The target is the capsular polysaccharide assembling protein CapF C-terminal domain-containing protein from Chitinophagaceae.

Target sequence: MSHQITDKCPIEVSPLSLINQDERGSTFRIENDRTGGYILAYRKAGSSSGRHYHTGRSKNKDPEILYLLSGEAFIRWRQLDEKDVKEIKVTSPSKVTIPVNIWHELVPISDCSFWEMNSLEDVQRDSVRVEYGE

Starting nanobody, numbered sequentially along the chain: DVQLVESGGGLVQAGGSLGLSCAASGTSIRYNFVGWYRQAPGKQREMVATSVSETYSKYADSAKGRFTISRDNAKNTVYLQMNSLKPEDTAVYYCNYLKVIFGKPGKQYWGQGTQVTVSS

In silico complex, binder last:
């Protein structure tokens, strides 16, 4: 049996655990030990956010944790020393963990909402913007 | 100066097949959403299929299993192969391009449309 050598995605996507489902809807577990401010974001289908990586200058970006609360999106990503951009599809509700030094871009396929487990200051201090082809 | 030019429409018997194409100019479809909508007389325009990326496409329920969307980024062209056509597929089919814009809502562009008529 031959193995196809492929890059393993360093971004972890974990569906949230269902606690309960009934006629009112669903309840999911979120566990978070980060303190301070968070970001709640709403994004329209076809928009683009990110195009950056984080170095861990802020501990709340090492790793970046966000929860896709509604909708579906894909994350485009690459290693910093590679040019080829790869993608993974994320469906809600999911926890997404993005390691430092991984370039990434979030592109909603449908309208999305998500919760970042970091403050705006964390983003401002620890984001390195890189456009396609750079 | 984004332009989208559809071709391939026409008259076809029920059960038959038809291929549509849409050539884009003034923009690159790479990294952007491109697809097909349709509008029958008296009805609202509806999504048929969208190529979100080279590896992911969305389909309306009415199209699944019968229609296939594909793209050729080098030719800047998107295609819709329609098989097992039914009279209810009769509509004007529009090429749709949603330009993904960093930090902004995407911007939509439309072609002029191509008529597809499926006779019983």
């Amino acid at each position: 049996m031959s193995h196809q050598i492929t890059d393993k995605c360093p971004i972890e996507v974990s569906p949230l655990s269902l606690i309960n489902q009934d006629e009112r809807g669903s309840t999911f577990r979120i566990e978070n030990d980060r303190t301070g401010g968070y970001i709640l974001a709403y994004r329209k289908a076809g928009s683009s956010s990110g195009r950056h990586y984080h170095t861990g200058r802020s501990k709340n970006k090492d790793p970046e944790i966000l929860y896709l609360l509604s909708g579906e999106a894909f994350i485009r990503w690459r290693q910093l020393d590679e040019k080829d951009v790869k993608e993974i599809k994320v469906t809600s509700p999911s926890k997404v963990t993005i390691p430092v030094n991984i370039w990434h871009e979030l592109v909603p396929i449908s309208d999305c909402s998500f919760w970042e487990m970091n403050s705006l200051e964390d983003v401002q201090r620890d984001s390195v913007r890189v456009e396609y082809g750079e | 100066d984004v332009q989208l030019v559809e071709s391939g429409g026409g008259l076809v018997q029920a059960g038959g097949s038809l291929g549509l194409s849409c050539a884009a100019s003034g923009t690159s479809i790479r990294y952007n959403f491109v697809g097909w909508y349709r509008q029958a007389p008296g009805k609202q325009r509806e999504m048929v299929a969208t190529s979100v990326s080279e590896t992911y496409s969305k389909y309306a329920d009415s199209a699944k299993g019968r229609f296939t969307i594909s793209r050729d980024n080098a030719k800047n062209t998107v295609y819709l192969q329609m098989n097992s056509l039914k009279p209810e597929d009769t509509a004007v089919y529009y090429c749709n391009y949603l330009k993904v814009i960093f930090g902004k809502p995407g911007k939509q562009y439309w072609g002029q449309g191509t008529q597809v008529t499926v006779s019983s």

All structures are computed, and each gain, loss or preservation of binding is a prediction rather than a measurement.

Design 1 makes the substitutions F33→S + V52→F + Y56→R in the starting nanobody, which serves as the first baseline. In CDR1, F33 lies against the target's G46, V107 and I109. In CDR2, V52 touches target F74 and I109, while Y56 rests on target I109 and hydrogen-bonds to target K89.

The result is a large predicted loss, with no reliable model of the complex, and the baseline stands. Serine gives up a hydrophobic ring and arginine brings a positive charge near the target's K89, but either explanation is an inference when three residues change together.

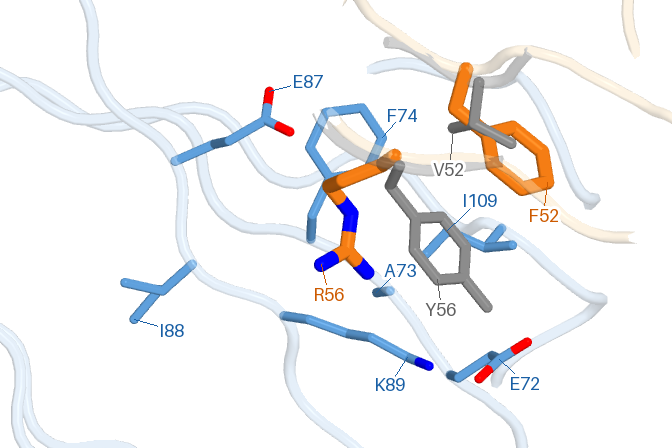
Y56→R and V52→F are laid onto the baseline's pose near target F74, K89 and I109, with old side chains gray, new ones orange and target residues blue. The close-ups each come from a single predicted structure, whose polar contacts are dashed; the text follows the consensus of the predictions, so the two can differ.

Design 2 carries V52→Y + Y56→I + G103→V. The first two substitutions again alter the CDR2 residues that meet target F74, K89 and I109. In CDR3, G103 forms a backbone-to-backbone hydrogen bond with target S48.

Predicted binding is improved, and this becomes the baseline. Y52 lies against target I109, which the binder's F33 no longer touches, and I56 meets target F74 but gives up the hydrogen bond to K89. V103 keeps the bond to target S48, which needs no particular side chain. A better fit on the hydrophobic patch may contribute, though no single substitution can be credited.

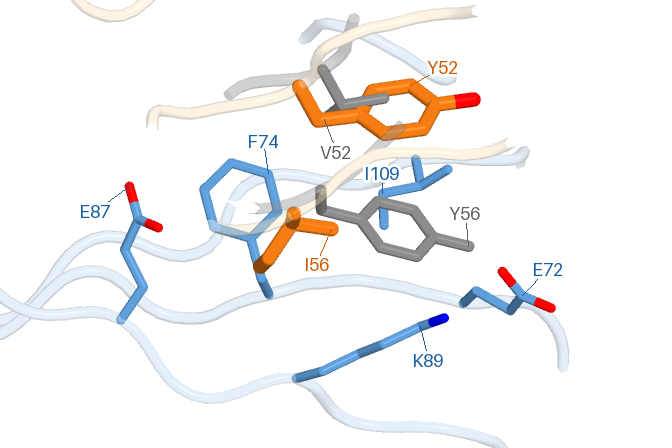
Y56→I and V52→Y are shown with target F74, K89 and I109.

Design 3 tests G106→A alone. This CDR3 glycine only grazes the target's A45, G46 and S47.

The substitution is predicted to weaken binding and is dropped. A106 makes firmer contact with target G46, but the binder's L98 loses its own contact there, and its K58 loses a salt bridge to target E72. Even a methyl group may be enough to shift the binder, or the loop may need glycine's backbone freedom.

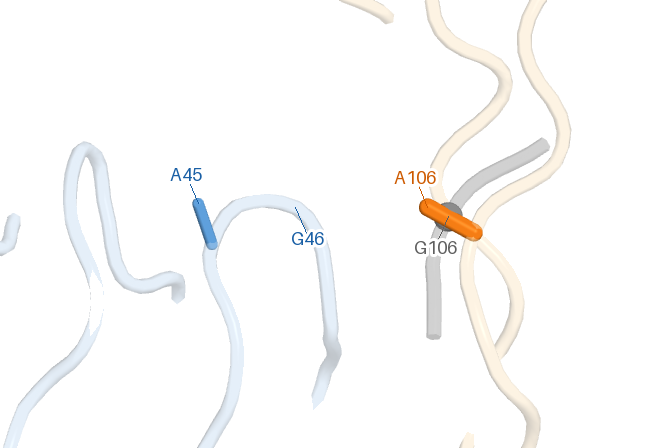
G106→A is shown beside target A45 and G46.

Design 4 makes F33→S by itself. In the current baseline, this ring sits against target G46, F74 and V107.

The change is predicted to be severely damaging and is discarded. With no dependable bound structure, the likeliest reading is that a small polar serine cannot cover this hydrophobic surface. The same substitution could therefore account for much of the predicted loss in design 1.

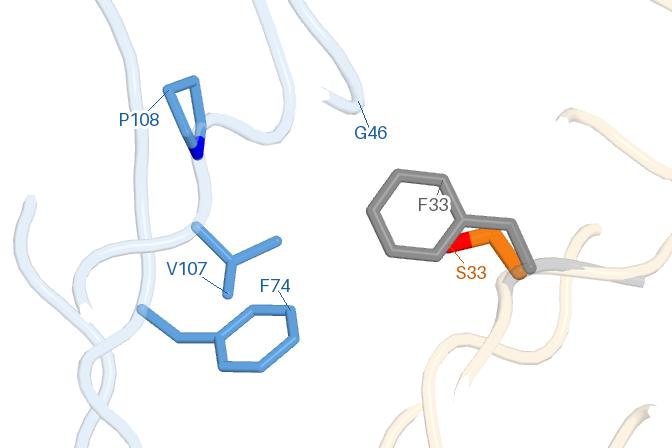
F33→S is laid onto the baseline's pose near target G46, F74 and V107.

Design 5 combines T55→I + F102→L + K104→P. T55 in CDR2 hydrogen-bonds to target E87. In CDR3, F102 spreads across target S48, S49, G50, R51 and R129, while K104 brushes target G46 and S47.

Predicted binding is sharply reduced, the binder cannot be placed with confidence, and the baseline is kept. Isoleucine lacks threonine's hydroxyl, leucine lacks a broad flat face, and proline restricts the backbone next to a residue bonded to the target. Any of these could be responsible.

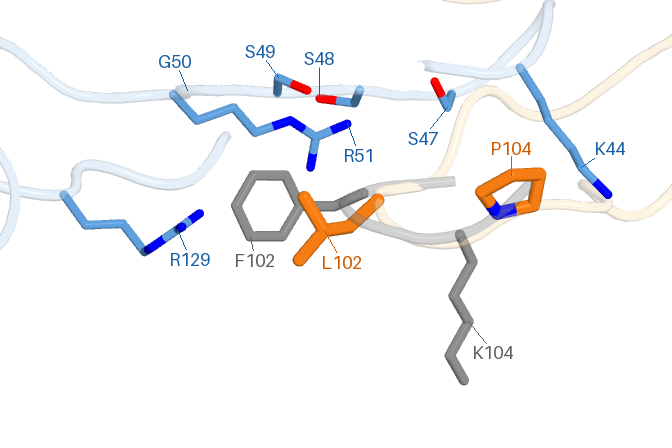
F102→L and K104→P are shown near target S47 through R51 and R129.

Design 6 introduces I101→L + F102→Y. The backbone of I101 hydrogen-bonds to those of target G46 and S48, and F102 occupies its site between the target's S48–R51 loop and R129.

The pair is predicted to be advantageous and enters the baseline. L101 preserves the backbone bonds. Y102 stays in the same site and adds hydrogen bonds to target R129 and the backbone of target G50. Tyrosine plausibly suits this polar site by offering both a ring and a hydroxyl, although its effect is not separated from that of L101.

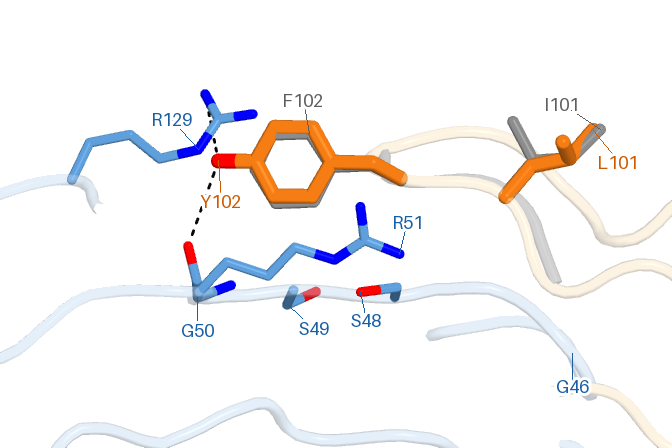
F102→Y and I101→L are shown with target G46, S48, G50, R51 and R129.

Design 7 makes I56→Y, restoring the starting residue. The isoleucine touches target F74 and K89.

This is predicted to strengthen binding and gives a new baseline. Y56 contacts target E72, F74, K89 and I109, and now hydrogen-bonds to E72, whereas its original partner was K89. The binder's F33 also regains target I109, and its S53 meets target F74. Tyrosine seems to fit a boundary between hydrophobic and charged surface better than isoleucine does, which suggests that design 2 owed its predicted gain to its other substitutions.

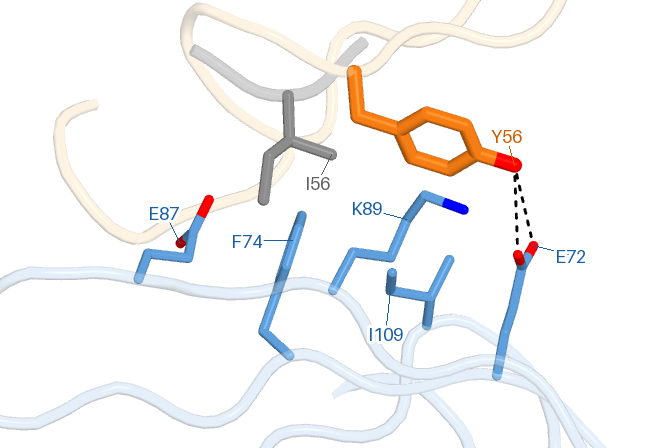
I56→Y is shown with target E72, F74, K89 and I109.

Design 8 tries R30→K, at a CDR1 position that makes no consistent contact with the target.

Predicted binding is essentially unchanged, so the baseline stays. K30 also remains clear of the target and keeps the positive charge, which probably explains the tolerance. The binder's Y56 loses some close contact with target E72, at no evident cost.

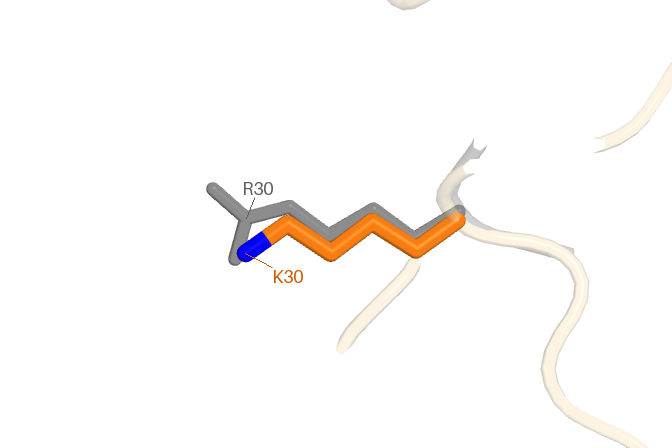
R30→K is shown with no target residue near enough to draw.

Design 9 makes L98→I in CDR3, where the leucine rests against target G46.

The substitution is predicted to be tolerated, without an advantage that would displace the baseline. I98 only skims target G46, while the binder's F33 gains contact there. The two changes may offset each other, or the contact made by L98 may simply be minor.

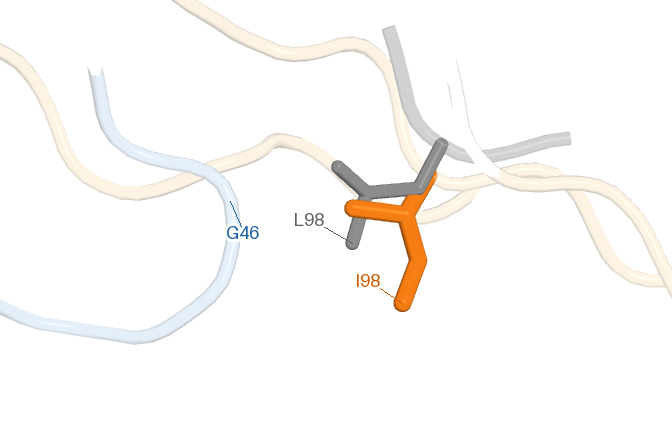
L98→I is shown beside target G46.

Design 10 groups S28→T + V34→L + L98→I. Neither S28 nor V34, both in CDR1, engages the target steadily, and L98 touches target G46.

There is no clear predicted gain or loss, and none of the three is adopted. T28 and L34 make no lasting contact, and I98 again only skims target G46. Conservative replacements at or beyond the edge of the interface appear to matter little.

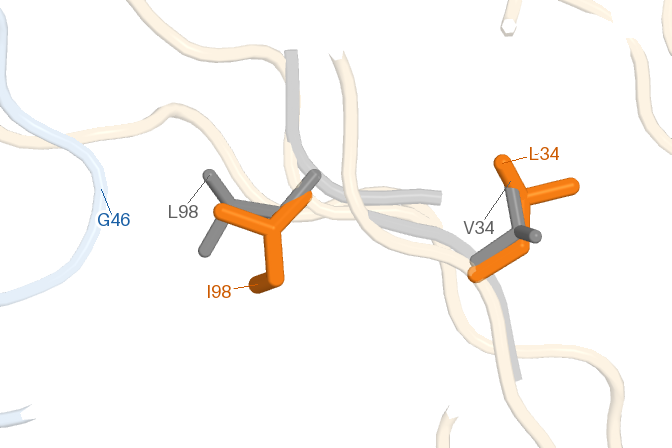
L98→I and V34→L are shown with target G46.

Design 11 pairs S53→A + K104→Y. S53 in CDR2 touches target F74 and hydrogen-bonds to target E87, whereas K104 has only glancing contact with target G46, S47 and S48.

A large predicted loss follows, and the pair is set aside. No trustworthy complex emerges to show the cause. Alanine removes the hydroxyl that pairs with target E87, and tyrosine may crowd the CDR3 loop. Design 5 also removed a partner of E87 while replacing K104, so neither design distinguishes these possibilities.

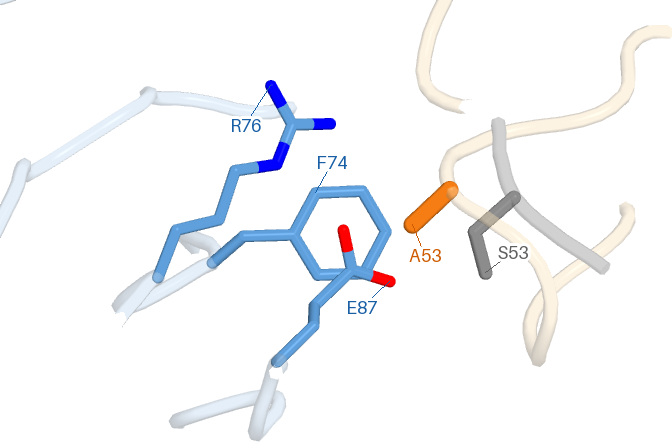
S53→A is laid onto the baseline's pose near target F74, R76 and E87.

Design 12 carries N32→L + Y52→W + Y102→R. N32 has no regular target contact, and Y52 lies on target F74 and I109. Y102 sits against target S48 through R51 and R129, hydrogen-bonding to the backbone of G50.

The combination is predicted to weaken binding greatly and yields no convincing bound arrangement, leaving the baseline in place. R102 would put a positive charge beside two target arginines, and tryptophan may be too large for position 52. An effect of N32→L on the shape of CDR1 cannot be excluded.

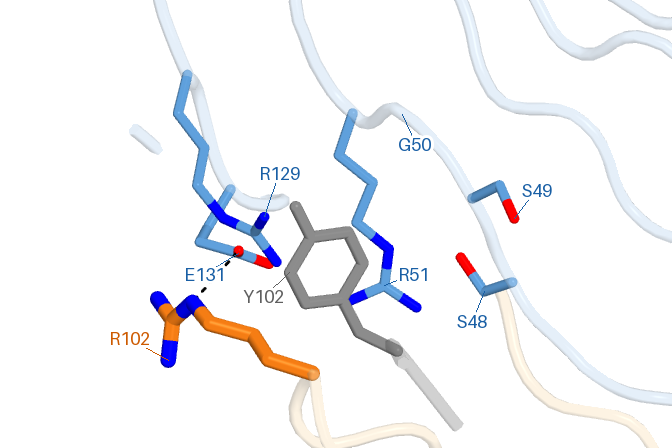
Y102→R is shown near target S48, G50, R51 and R129.

Design 13 replaces three tyrosines: Y31→S + Y56→A + Y102→F. Y31 in CDR1 contacts target R76, V85 and Y132, with a backbone hydrogen bond to R76. Y56 spans target E72, F74, K89 and I109, and Y102 bonds to target G50.

Predicted binding is greatly reduced, the binder's position becomes uncertain, and the substitutions are dropped. Because F102 supported a modelled complex in earlier baselines, losing the rings at 31 and 56 is the likelier cause, though their shares are unknown.

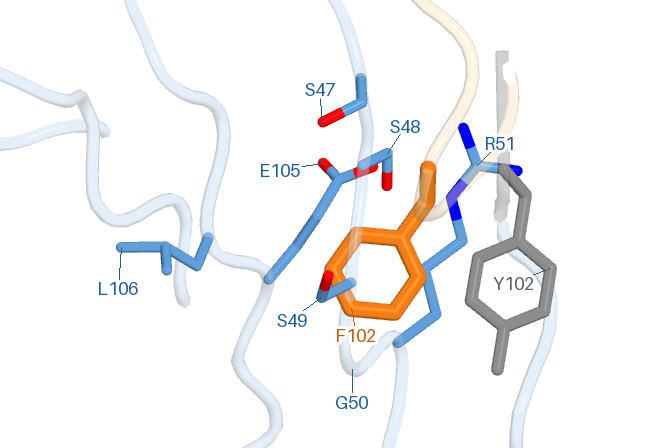
Y102→F is laid onto the baseline's pose near target S47 through R51.

Design 14 makes the single substitution F33→L. The phenylalanine now contacts target F74, V107 and I109.

This too is predicted to be strongly damaging, with no credible complex, and F33 is retained. Leucine is hydrophobic, yet it fares poorly just as serine does. Hydrophobicity alone thus seems insufficient, and the site probably needs the size and flat shape of the ring.

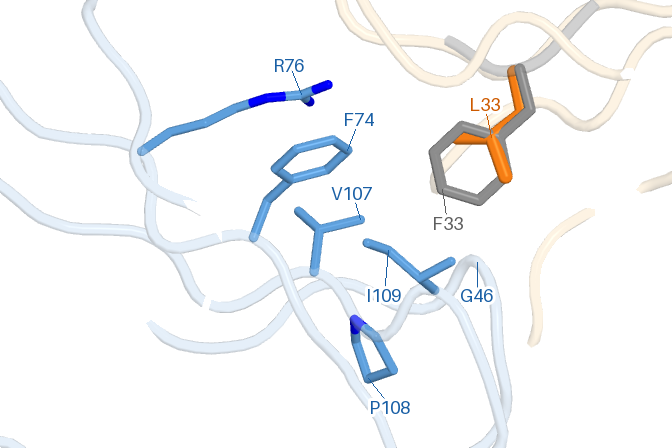
F33→L is shown with target F74, V107 and I109.

Design 15 tests R30→K + E54→A. Neither R30 in CDR1 nor E54 in CDR2 keeps a steady contact with the target.

Both together are predicted to be tolerated, with binding about level, and the baseline is unchanged. The new side chains also stay off the target. Although E54 lies between interface residues in the sequence, its negative charge appears dispensable.

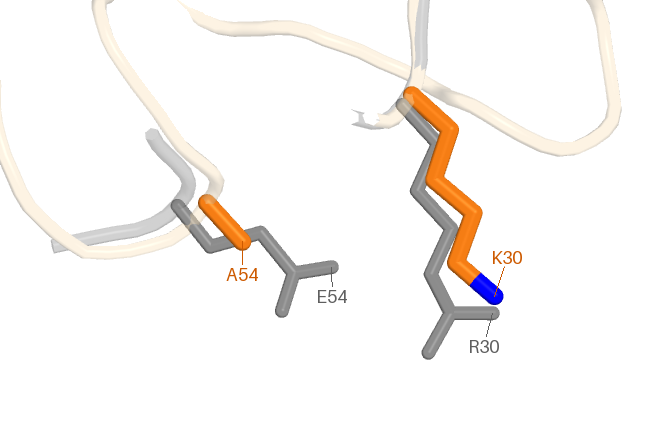
R30→K and E54→A are shown with no target residue within drawing range.

Design 16 combines Y56→I + V100→Y. Y56 hydrogen-bonds to target E72 and covers target F74, K89 and I109, while V100 in CDR3 nestles against target G46 and V107.

The outcome is a large predicted loss, with no well-defined complex, and neither substitution is kept. Design 7 shows that I56 is less favorable than tyrosine, but designs 2 and 6 still dock with it. The added damage therefore probably comes from V100→Y, whose ring may not fit the space that valine fills.

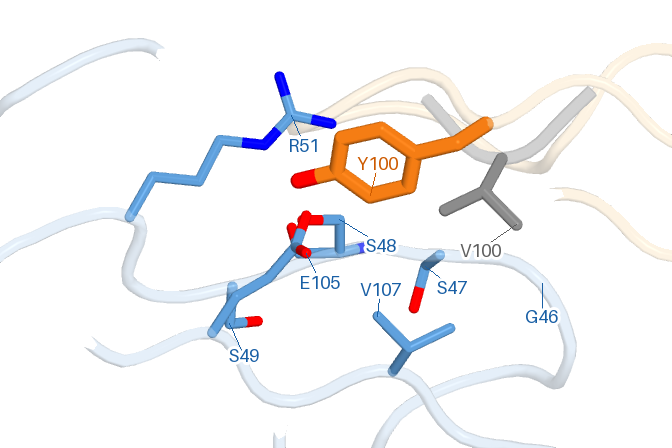
V100→Y is laid onto the baseline's pose near target G46, S48 and V107.

The best overall is design 7, which differs from the start by V52→Y + I101→L + F102→Y + G103→V. Its predicted binding is much improved over the starting nanobody, and its modelled interface is moderately confident.

Final sequence: DVQLVESGGGLVQAGGSLGLSCAASGTSIRYNFVGWYRQAPGKQREMVATSYSETYSKYADSAKGRFTISRDNAKNTVYLQMNSLKPEDTAVYYCNYLKVLYVKPGKQYWGQGTQVTVSS

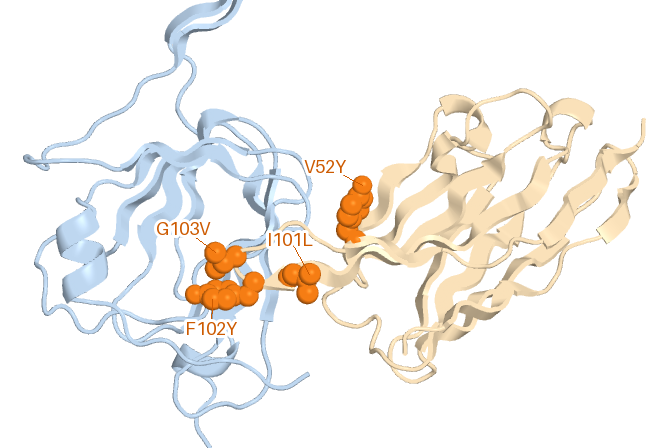
The final complex is shown with the target pale blue, the binder pale orange and the side chains that differ from the start as orange spheres.

The predictions favor a binder that covers the target's hydrophobic F74, V107 and I109 with aromatic rings. The clearest evidence is for phenylalanine at binder position 33 and tyrosine at 56, whose hydroxyl also reaches target E72. Y52 and Y31 extend the aromatic surface, the latter toward target R76, V85 and Y132, though neither is tested alone. Around this patch, the models pair binder S53 with target E87 and binder K58 with target E72.

Along the target's G46–R51 loop, the predictions favor a compact valine at binder position 100, backbone hydrogen bonds from 101 and 103 to target S48, tyrosine at 102 and glycine at 106. Binder positions 28, 30, 34, 54 and 98 accept the modest changes tried. The substitutions to avoid are smaller, nonaromatic residues at 33 or 56 and alanine at 106. On the weaker evidence of combined substitutions, the predictions also disfavor bulk at 100, positive charge at 102, and removal of the hydroxyls that meet target E87.